A nanobody against the flagellar assembly factor FliW

The target, FliW from Clostridiaceae: MVIDSKFFGQIEAADEDIIYFEEGLLGLEDVKKFILVDIEGESSFKCLQSADSQEIAFIVISPWEVEEGYQVDIDDEELITLQDNDLSDIFIYSIVTLSQDKMTANLIGPIILNTKTKRGKQIVLNNSKYTTKHIIKYFAKKE

The starting nanobody: QVQLQESGGGLVQAGGSLRLSCAASGNPRSLAFMGWYRQAPGKEREFVAAILINGETSYADSVKGRFTISRDNAKNTVYLQMNSLKPEDTAVYYCASIFSDYWGQGTQVTVSS

Co-folded model of the target and the binder:
Amino acid sequence: MVIDSKFFGQIEAADEDIIYFEEGLLGLEDVKKFILVDIEGESSFKCLQSADSQEIAFIVISPWEVEEGYQVDIDDEELITLQDNDLSDIFIYSIVTLSQDKMTANLIGPIILNTKTKRGKQIVLNNSKYTTKHIIKYFAKKE
Amino acid sequence: QVQLQESGGGLVQAGGSLRLSCAASGNPRSLAFMGWYRQAPGKEREFVAAILINGETSYADSVKGRFTISRDNAKNTVYLQMNSLKPEDTAVYYCASIFSDYWGQGTQVTVSS
Repeated sequence: MVIDSKFFGQIEAADEDIIYFEEGLLGLEDVKKFILVDIEGESSFKCLQSADSQEIAFIVISPWEVEEGYQVDIDDEELITLQDNDLSDIFIYSIVTLSQDKMTANLIGPIILNTKTKRGKQIVLNNSKYTTKHIIKYFAKKE
Repeated sequence: QVQLQESGGGLVQAGGSLRLSCAASGNPRSLAFMGWYRQAPGKEREFVAAILINGETSYADSVKGRFTISRDNAKNTVYLQMNSLKPEDTAVYYCASIFSDYWGQGTQVTVSS
């Protein structure tokens, strides 16, 4: 199948590449089908592209890339939503955004992907030590 | 190796406009996170604008509302539209890859009063 992206052009994808978010994302509950696109030349970042809305895409990164001690507890209820109890198929991503002169990651609201069942969910952690705007890089600090 | 080449600088009167271009050549693998910076004589280099591959943008407060960063991913090119230029915008403008430490050679922008 071909997925149109405002950012990548036409993307060839198989039906099994579609990741289904039954509840969408926070603030975008109606957008439920995504594909995970590699960003050429960037091994740490990926793009979560809506399969149905060509103008909707999120840059994502593994939270361990920006916070080595990152902790996430996925309870049994959340695993049921992802339709698998095997954590070895789980990948976790944080949405990257721009904030003034810096790039940030949302460490309190991670995206949980099950690569076996092709299901995804965004959760909100109850851990007060994480923030929605964890700084990845200050743009003003160029050498 | 990525090479970045700025163009479009020059002399302009206050209130005028310029459009800078930044073309990438070589291996453009690290163009997902691009920005413009500027350095005036005797000043530190400062951030002007950033753009991500998904079109998200951010601006320094001093240029917000006057400058617009954009990109054409098919051409591997980033643009800076500069409107309502002021003498304090006079600087060498650099295109840069934010994470991969690639920089252009710079293009001079001079705004006369």

Residues are numbered sequentially along each chain, not by an antibody scheme. At the start, the binder's CDR2 lay against a largely hydrophobic target patch including Phe7, Phe8, Ile59 and Leu98. CDR1 reached the target loop around Glu42, and CDR3 met the stretch from Ile136 to Phe139. Every structure and outcome here is a computer prediction, and none was measured in a laboratory.

1. The first round, R29D/F99Y, ranked better than the start and became the reference. In CDR1, Arg29 had rested against the target's Glu40 and Gly41, whereas Asp29 only grazed Gly41. In CDR3, Phe99 had touched target Phe45, Met103, Ile136 and Lys137; Tyr99 kept Met103 and added Tyr138. The whole binder also repositioned, so neither replacement could be credited alone.

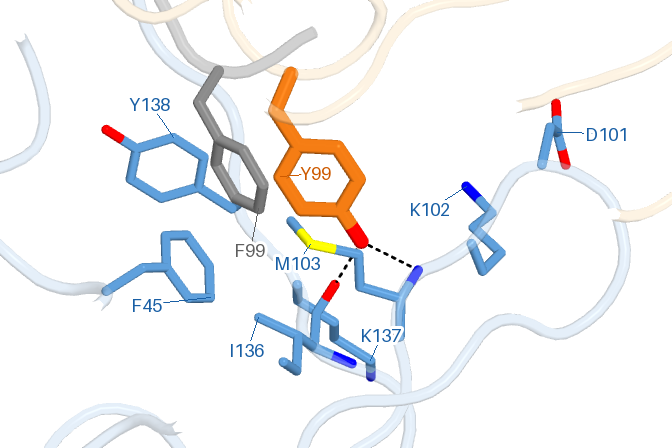
F99Y near target Met103 and Tyr138, with the old side chain gray, the new one orange and target residues blue. In every panel, a dashed line is a polar contact in that particular model; the description keeps to bonds found in a majority of the models.

2. S30A scored below the reference. Ser30, in CDR1, had hydrogen-bonded to the target's Glu42, while alanine made no lasting contact. A hydroxyl suits a carboxylate partner, and removing it probably explained the drop.

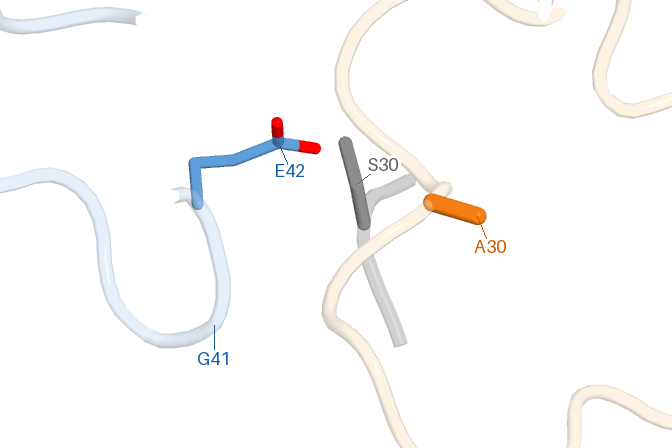
S30A beside target Gly41 and Glu42.

3. L52W/I53M ranked far worse, and its placement on the target was unreliable. In CDR2, Leu52 had nestled against target Ile59, Leu98 and Met103, and Ile53 against Phe8, Ile39 and Ile59. Tryptophan may have been too bulky, although the pair was not separated.

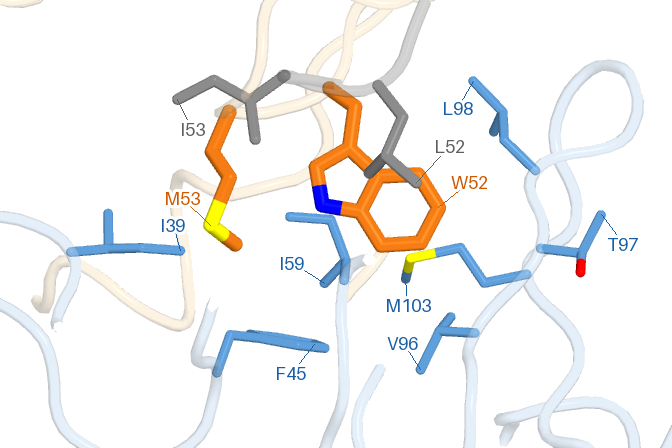
L52W/I53M among target Ile39, Ile59, Leu98 and Met103.

4. N54E/I98Q underperformed in silico. The binder's Asn54, in CDR2, had hydrogen-bonded to the backbone of target Ala57. Glu54 lost that bond and put a charge beside target Phe58 and Ile59, a plausible cost. In CDR3, position 98 merely traded a faint contact with target Asp101 for faint ones with Phe45 and Met103.

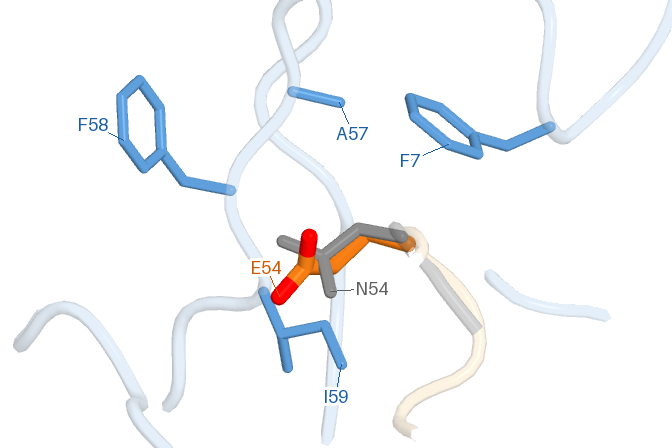
N54E near target Ala57, Phe58 and Ile59.

5. S58D/Y99L scored about level with the reference, which stayed. Like serine, Asp58 in CDR2 touched target Leu98 and hydrogen-bonded to the Gln100 backbone. The binder's Leu99 kept tyrosine's contacts with Met103 and Tyr138 and added Phe45. Preserving the old interactions may explain the tie.

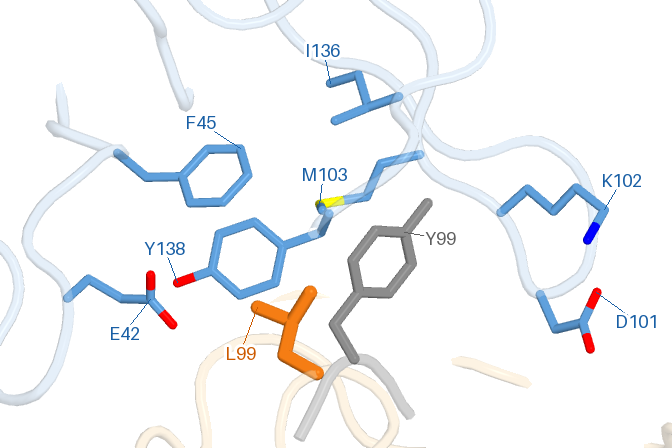
Y99L near target Phe45, Met103 and Tyr138.

6. I51F/L52I was expected to be a much weaker binder, and no dependable binding arrangement emerged. Ile51 had only brushed the target's Leu98, while Leu52 sat within the hydrophobic patch. A ring at 51 or branching close to the backbone at 52 may have distorted CDR2.

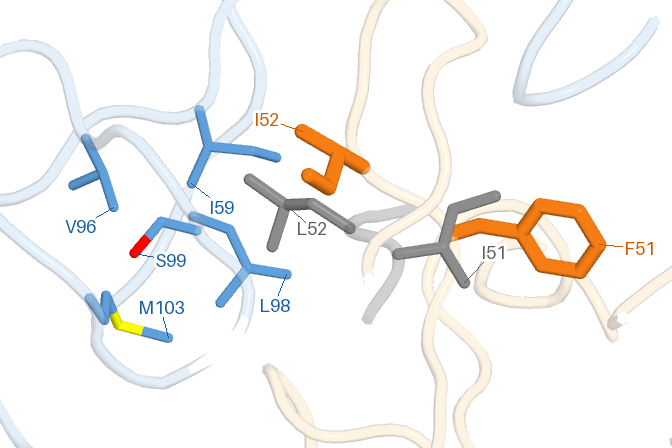
I51F/L52I near target Ile59, Leu98 and Met103.

7. S30N/S58N ranked worse. The binder's Asn30 gave up serine's hydrogen bond to target Glu42 for a backbone-to-backbone bond with Gly41. Asn58 kept its bond to the Gln100 backbone, though the neighbouring Tyr59 lost its own bond to Gln100. The change at 30 echoed round 2, but either replacement could have contributed.

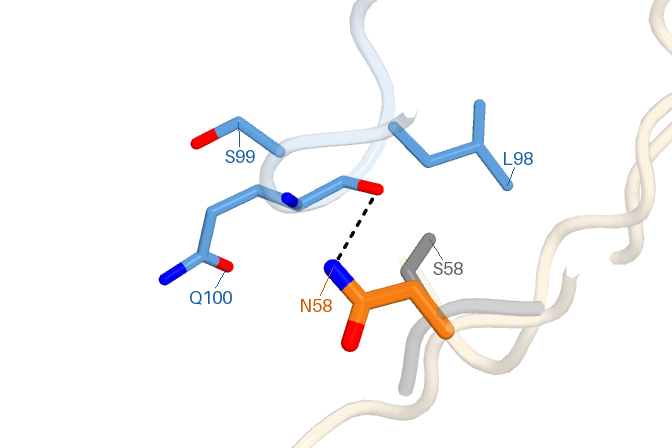
S58N beside target Leu98, Ser99 and Gln100.

8. N54M, on its own, scored far below the reference. Methionine reached widely, to target Phe7, Phe8, Cys47, Phe58 and Ile59, but lost the hydrogen bond to Ala57, and the binder's Ile53 parted from target Ile39. More hydrophobic contact apparently could not make up for a well-placed amide.

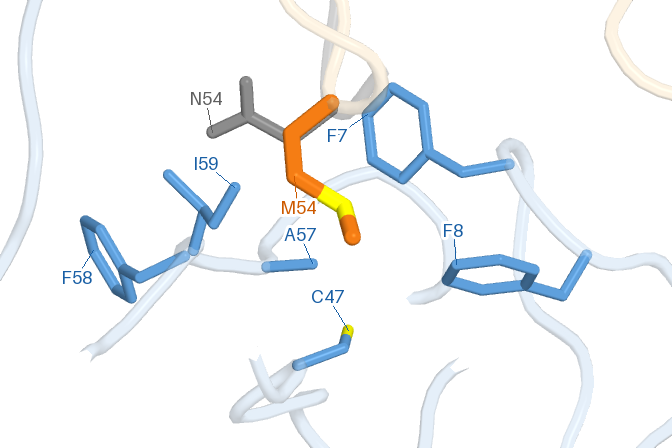
N54M among target Phe7, Phe8, Cys47, Phe58 and Ile59.

9. N54S/S58A underperformed in silico by a wide margin. Both side chains stayed against the target, but the binder's Ser54 made no hydrogen bond to Ala57, and Ala58 none to Gln100. Binder Tyr59 also lost its bond to Gln100. CDR2 had probably shed too much polar anchoring.

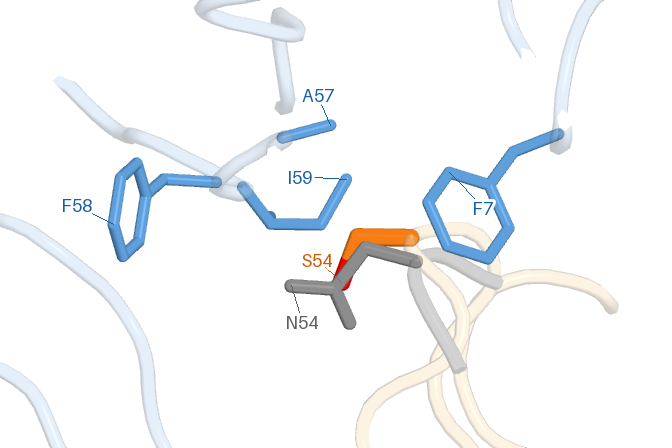
N54S near target Ala57, Phe58 and Ile59.

10. With F33L, the design was expected to be a stronger binder, and it became the reference. In CDR1, leucine kept phenylalanine's contacts with target Leu98, Lys102 and Met103, dropping Asp101. The binder's Ala32 moved from target Glu42 to Phe45, and its Ala50 gained Leu98. Some contacts elsewhere were lost, but the smaller side chain may have let the surfaces settle together better.

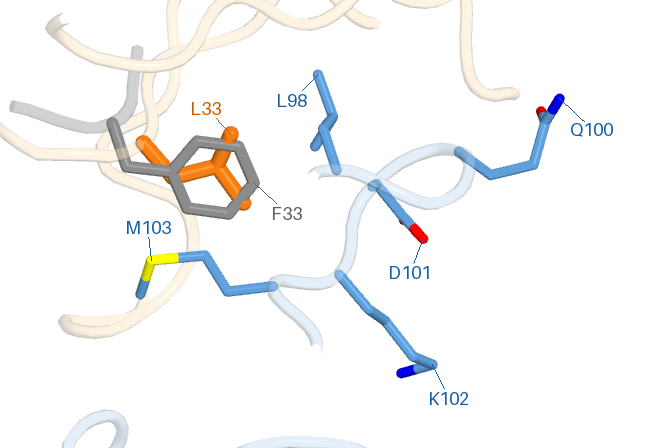
F33L beside target Leu98, Asp101, Lys102 and Met103.

11. A32G ranked far worse than the new reference. The methyl group of Ala32, in CDR1, had leaned on the target's Phe45. Glycine instead made a backbone hydrogen bond to Glu42, and the binder moved on the target. Losing that small hydrophobic contact, or loosening the loop, could have been responsible.

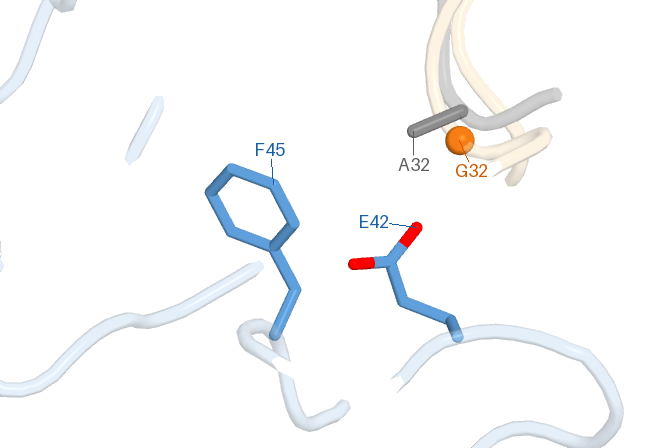
A32G near target Glu42 and Phe45.

12. L52F/Y99P scored far below the reference and could not be placed with any certainty. In the reference, the binder's Leu52 touched target Ile59 and Met103, while Tyr99 hydrogen-bonded to the backbones of Met103 and Ile136. Proline has neither a hydroxyl nor a backbone NH, and phenylalanine may have crowded position 52; either could have done the damage.

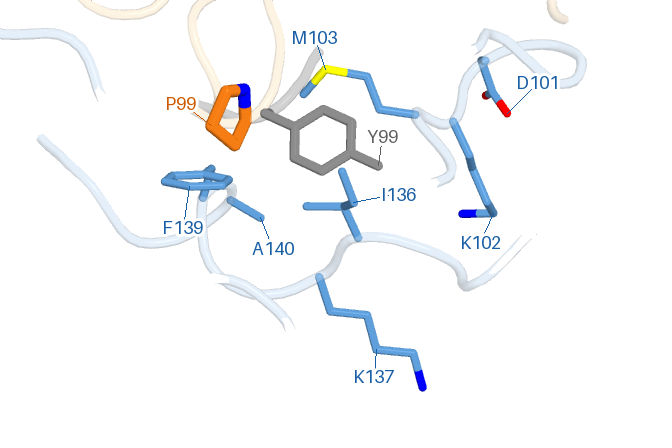
Y99P, with the variant laid onto the earlier design's pose, near target Met103, Ile136 and Phe139.

13. For N54H, the prediction was a much weaker binder. Histidine kept neither the bond to target Ala57 nor the contact with Ile59. The binder changed position, and its Leu52, Ile53 and framework Asn73 lost their holds on Ile59, Phe8 and Phe7, respectively. Polarity alone seemed insufficient without asparagine's shape.

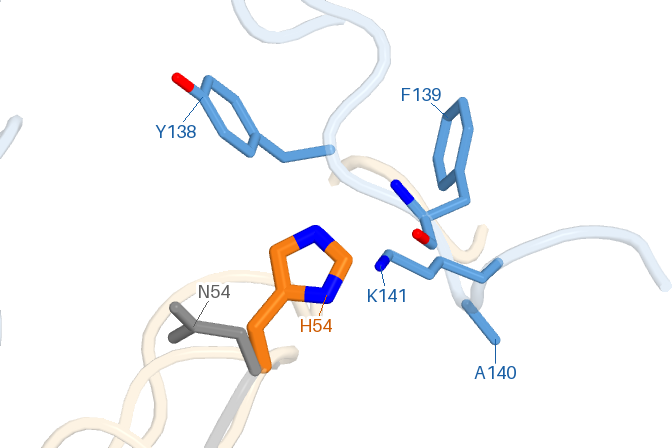
N54H, with the old binder laid onto the new pose, near target Tyr138, Phe139 and Lys141.

14. I53M/N54F underperformed the reference in silico. The binder's Met53 left target Phe8 and Ile59 for Ile39. Phe54 spread across the hydrophobic patch, including Phe7, Phe8 and Phe58, but the bond to Ala57 disappeared, as did Asn73's bond to the Phe7 backbone. As in round 8, added hydrophobic contact did not appear to repay the loss.

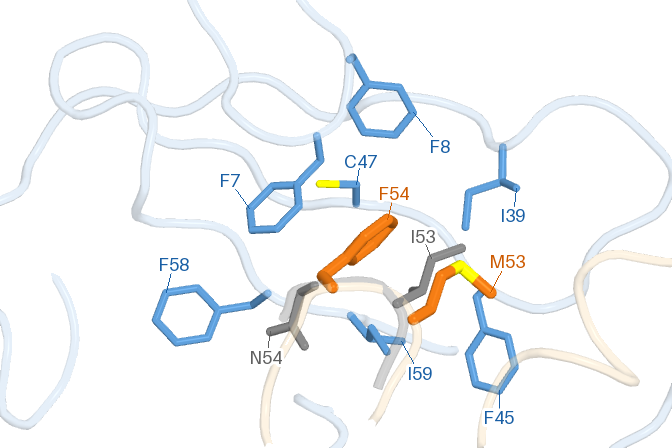
I53M/N54F among target Phe7, Phe8, Ile39, Phe58 and Ile59.

15. L52M/Y102R outperformed the reference in silico and took its place. The binder's Met52 kept leucine's contacts with target Ile59 and Met103 and extended to Val96, Thr97 and Leu98. Position 102, in CDR3, had no persistent target contact as either tyrosine or arginine. A flexible, unbranched chain fitting the patch was the likelier explanation, though it was never tested alone.

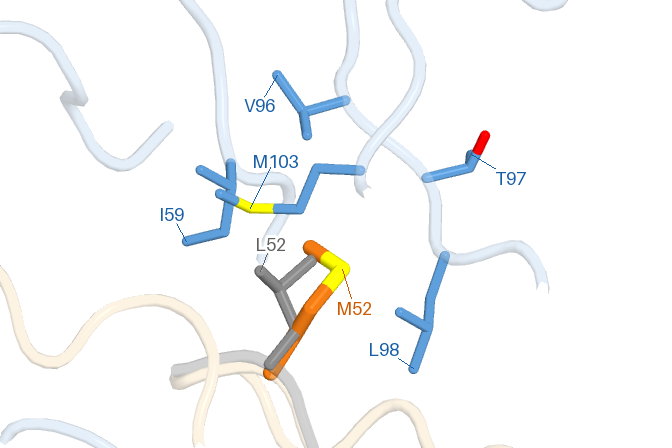
L52M against target Ile59, Val96, Thr97, Leu98 and Met103.

16. A50L/Y99W ranked far worse, leaving no trustworthy model of the complex. Ala50, in CDR2, had lain just within reach of target Leu98, Gln100 and Asp101, and Tyr99 had bonded to the Met103 and Ile136 backbones. Both replacements added bulk, perhaps more than there was room for, and tryptophan also removed the hydroxyl.

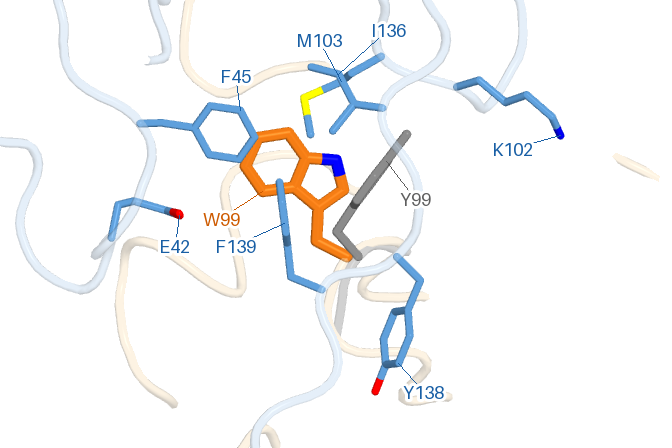
Y99W, with the variant laid onto the earlier design's pose, near target Met103, Ile136 and Tyr138.

The best design came from round 15 and carried R29D/F33L/L52M/F99Y/Y102R. It ranked far better than the start, with a confidently predicted interface.

Its sequence: QVQLQESGGGLVQAGGSLRLSCAASGNPDSLALMGWYRQAPGKEREFVAAIMINGETSYADSVKGRFTISRDNAKNTVYLQMNSLKPEDTAVYYCASIYSDRWGQGTQVTVSS

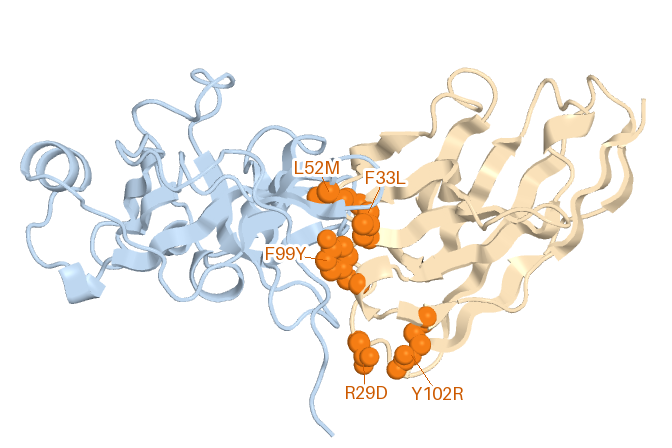
The final complex, with the target pale blue, the binder pale orange and side chains that differ from the start as orange spheres.

What, then, does FliW want from a binder? The predictions favored moderately sized hydrophobic side chains over the target's Ile59, Leu98 and Met103, supplied by the binder's Leu33 and Met52. Beside them, binder Ile53 met target Phe8 and Ile39, and Ala32 met Phe45.

Around that core, the predictions favored precise hydrogen bonds: binder Asn54 to the backbone of target Ala57, Ser30 to Glu42, and a small polar residue at 58 to the Gln100 backbone. Tyr99 bonded to the Met103 and Ile136 backbones, although an earlier design with leucine there held level.

The clearest things to avoid were replacing Asn54, even with residues that touched more of the target, and trimming Ser30 to alanine or Ala32 to glycine. Designs with aromatic residues or isoleucine at 52, leucine at 50, or proline or tryptophan at 99 also fared poorly in the predictions, but each carried a second replacement, so those warnings are less certain.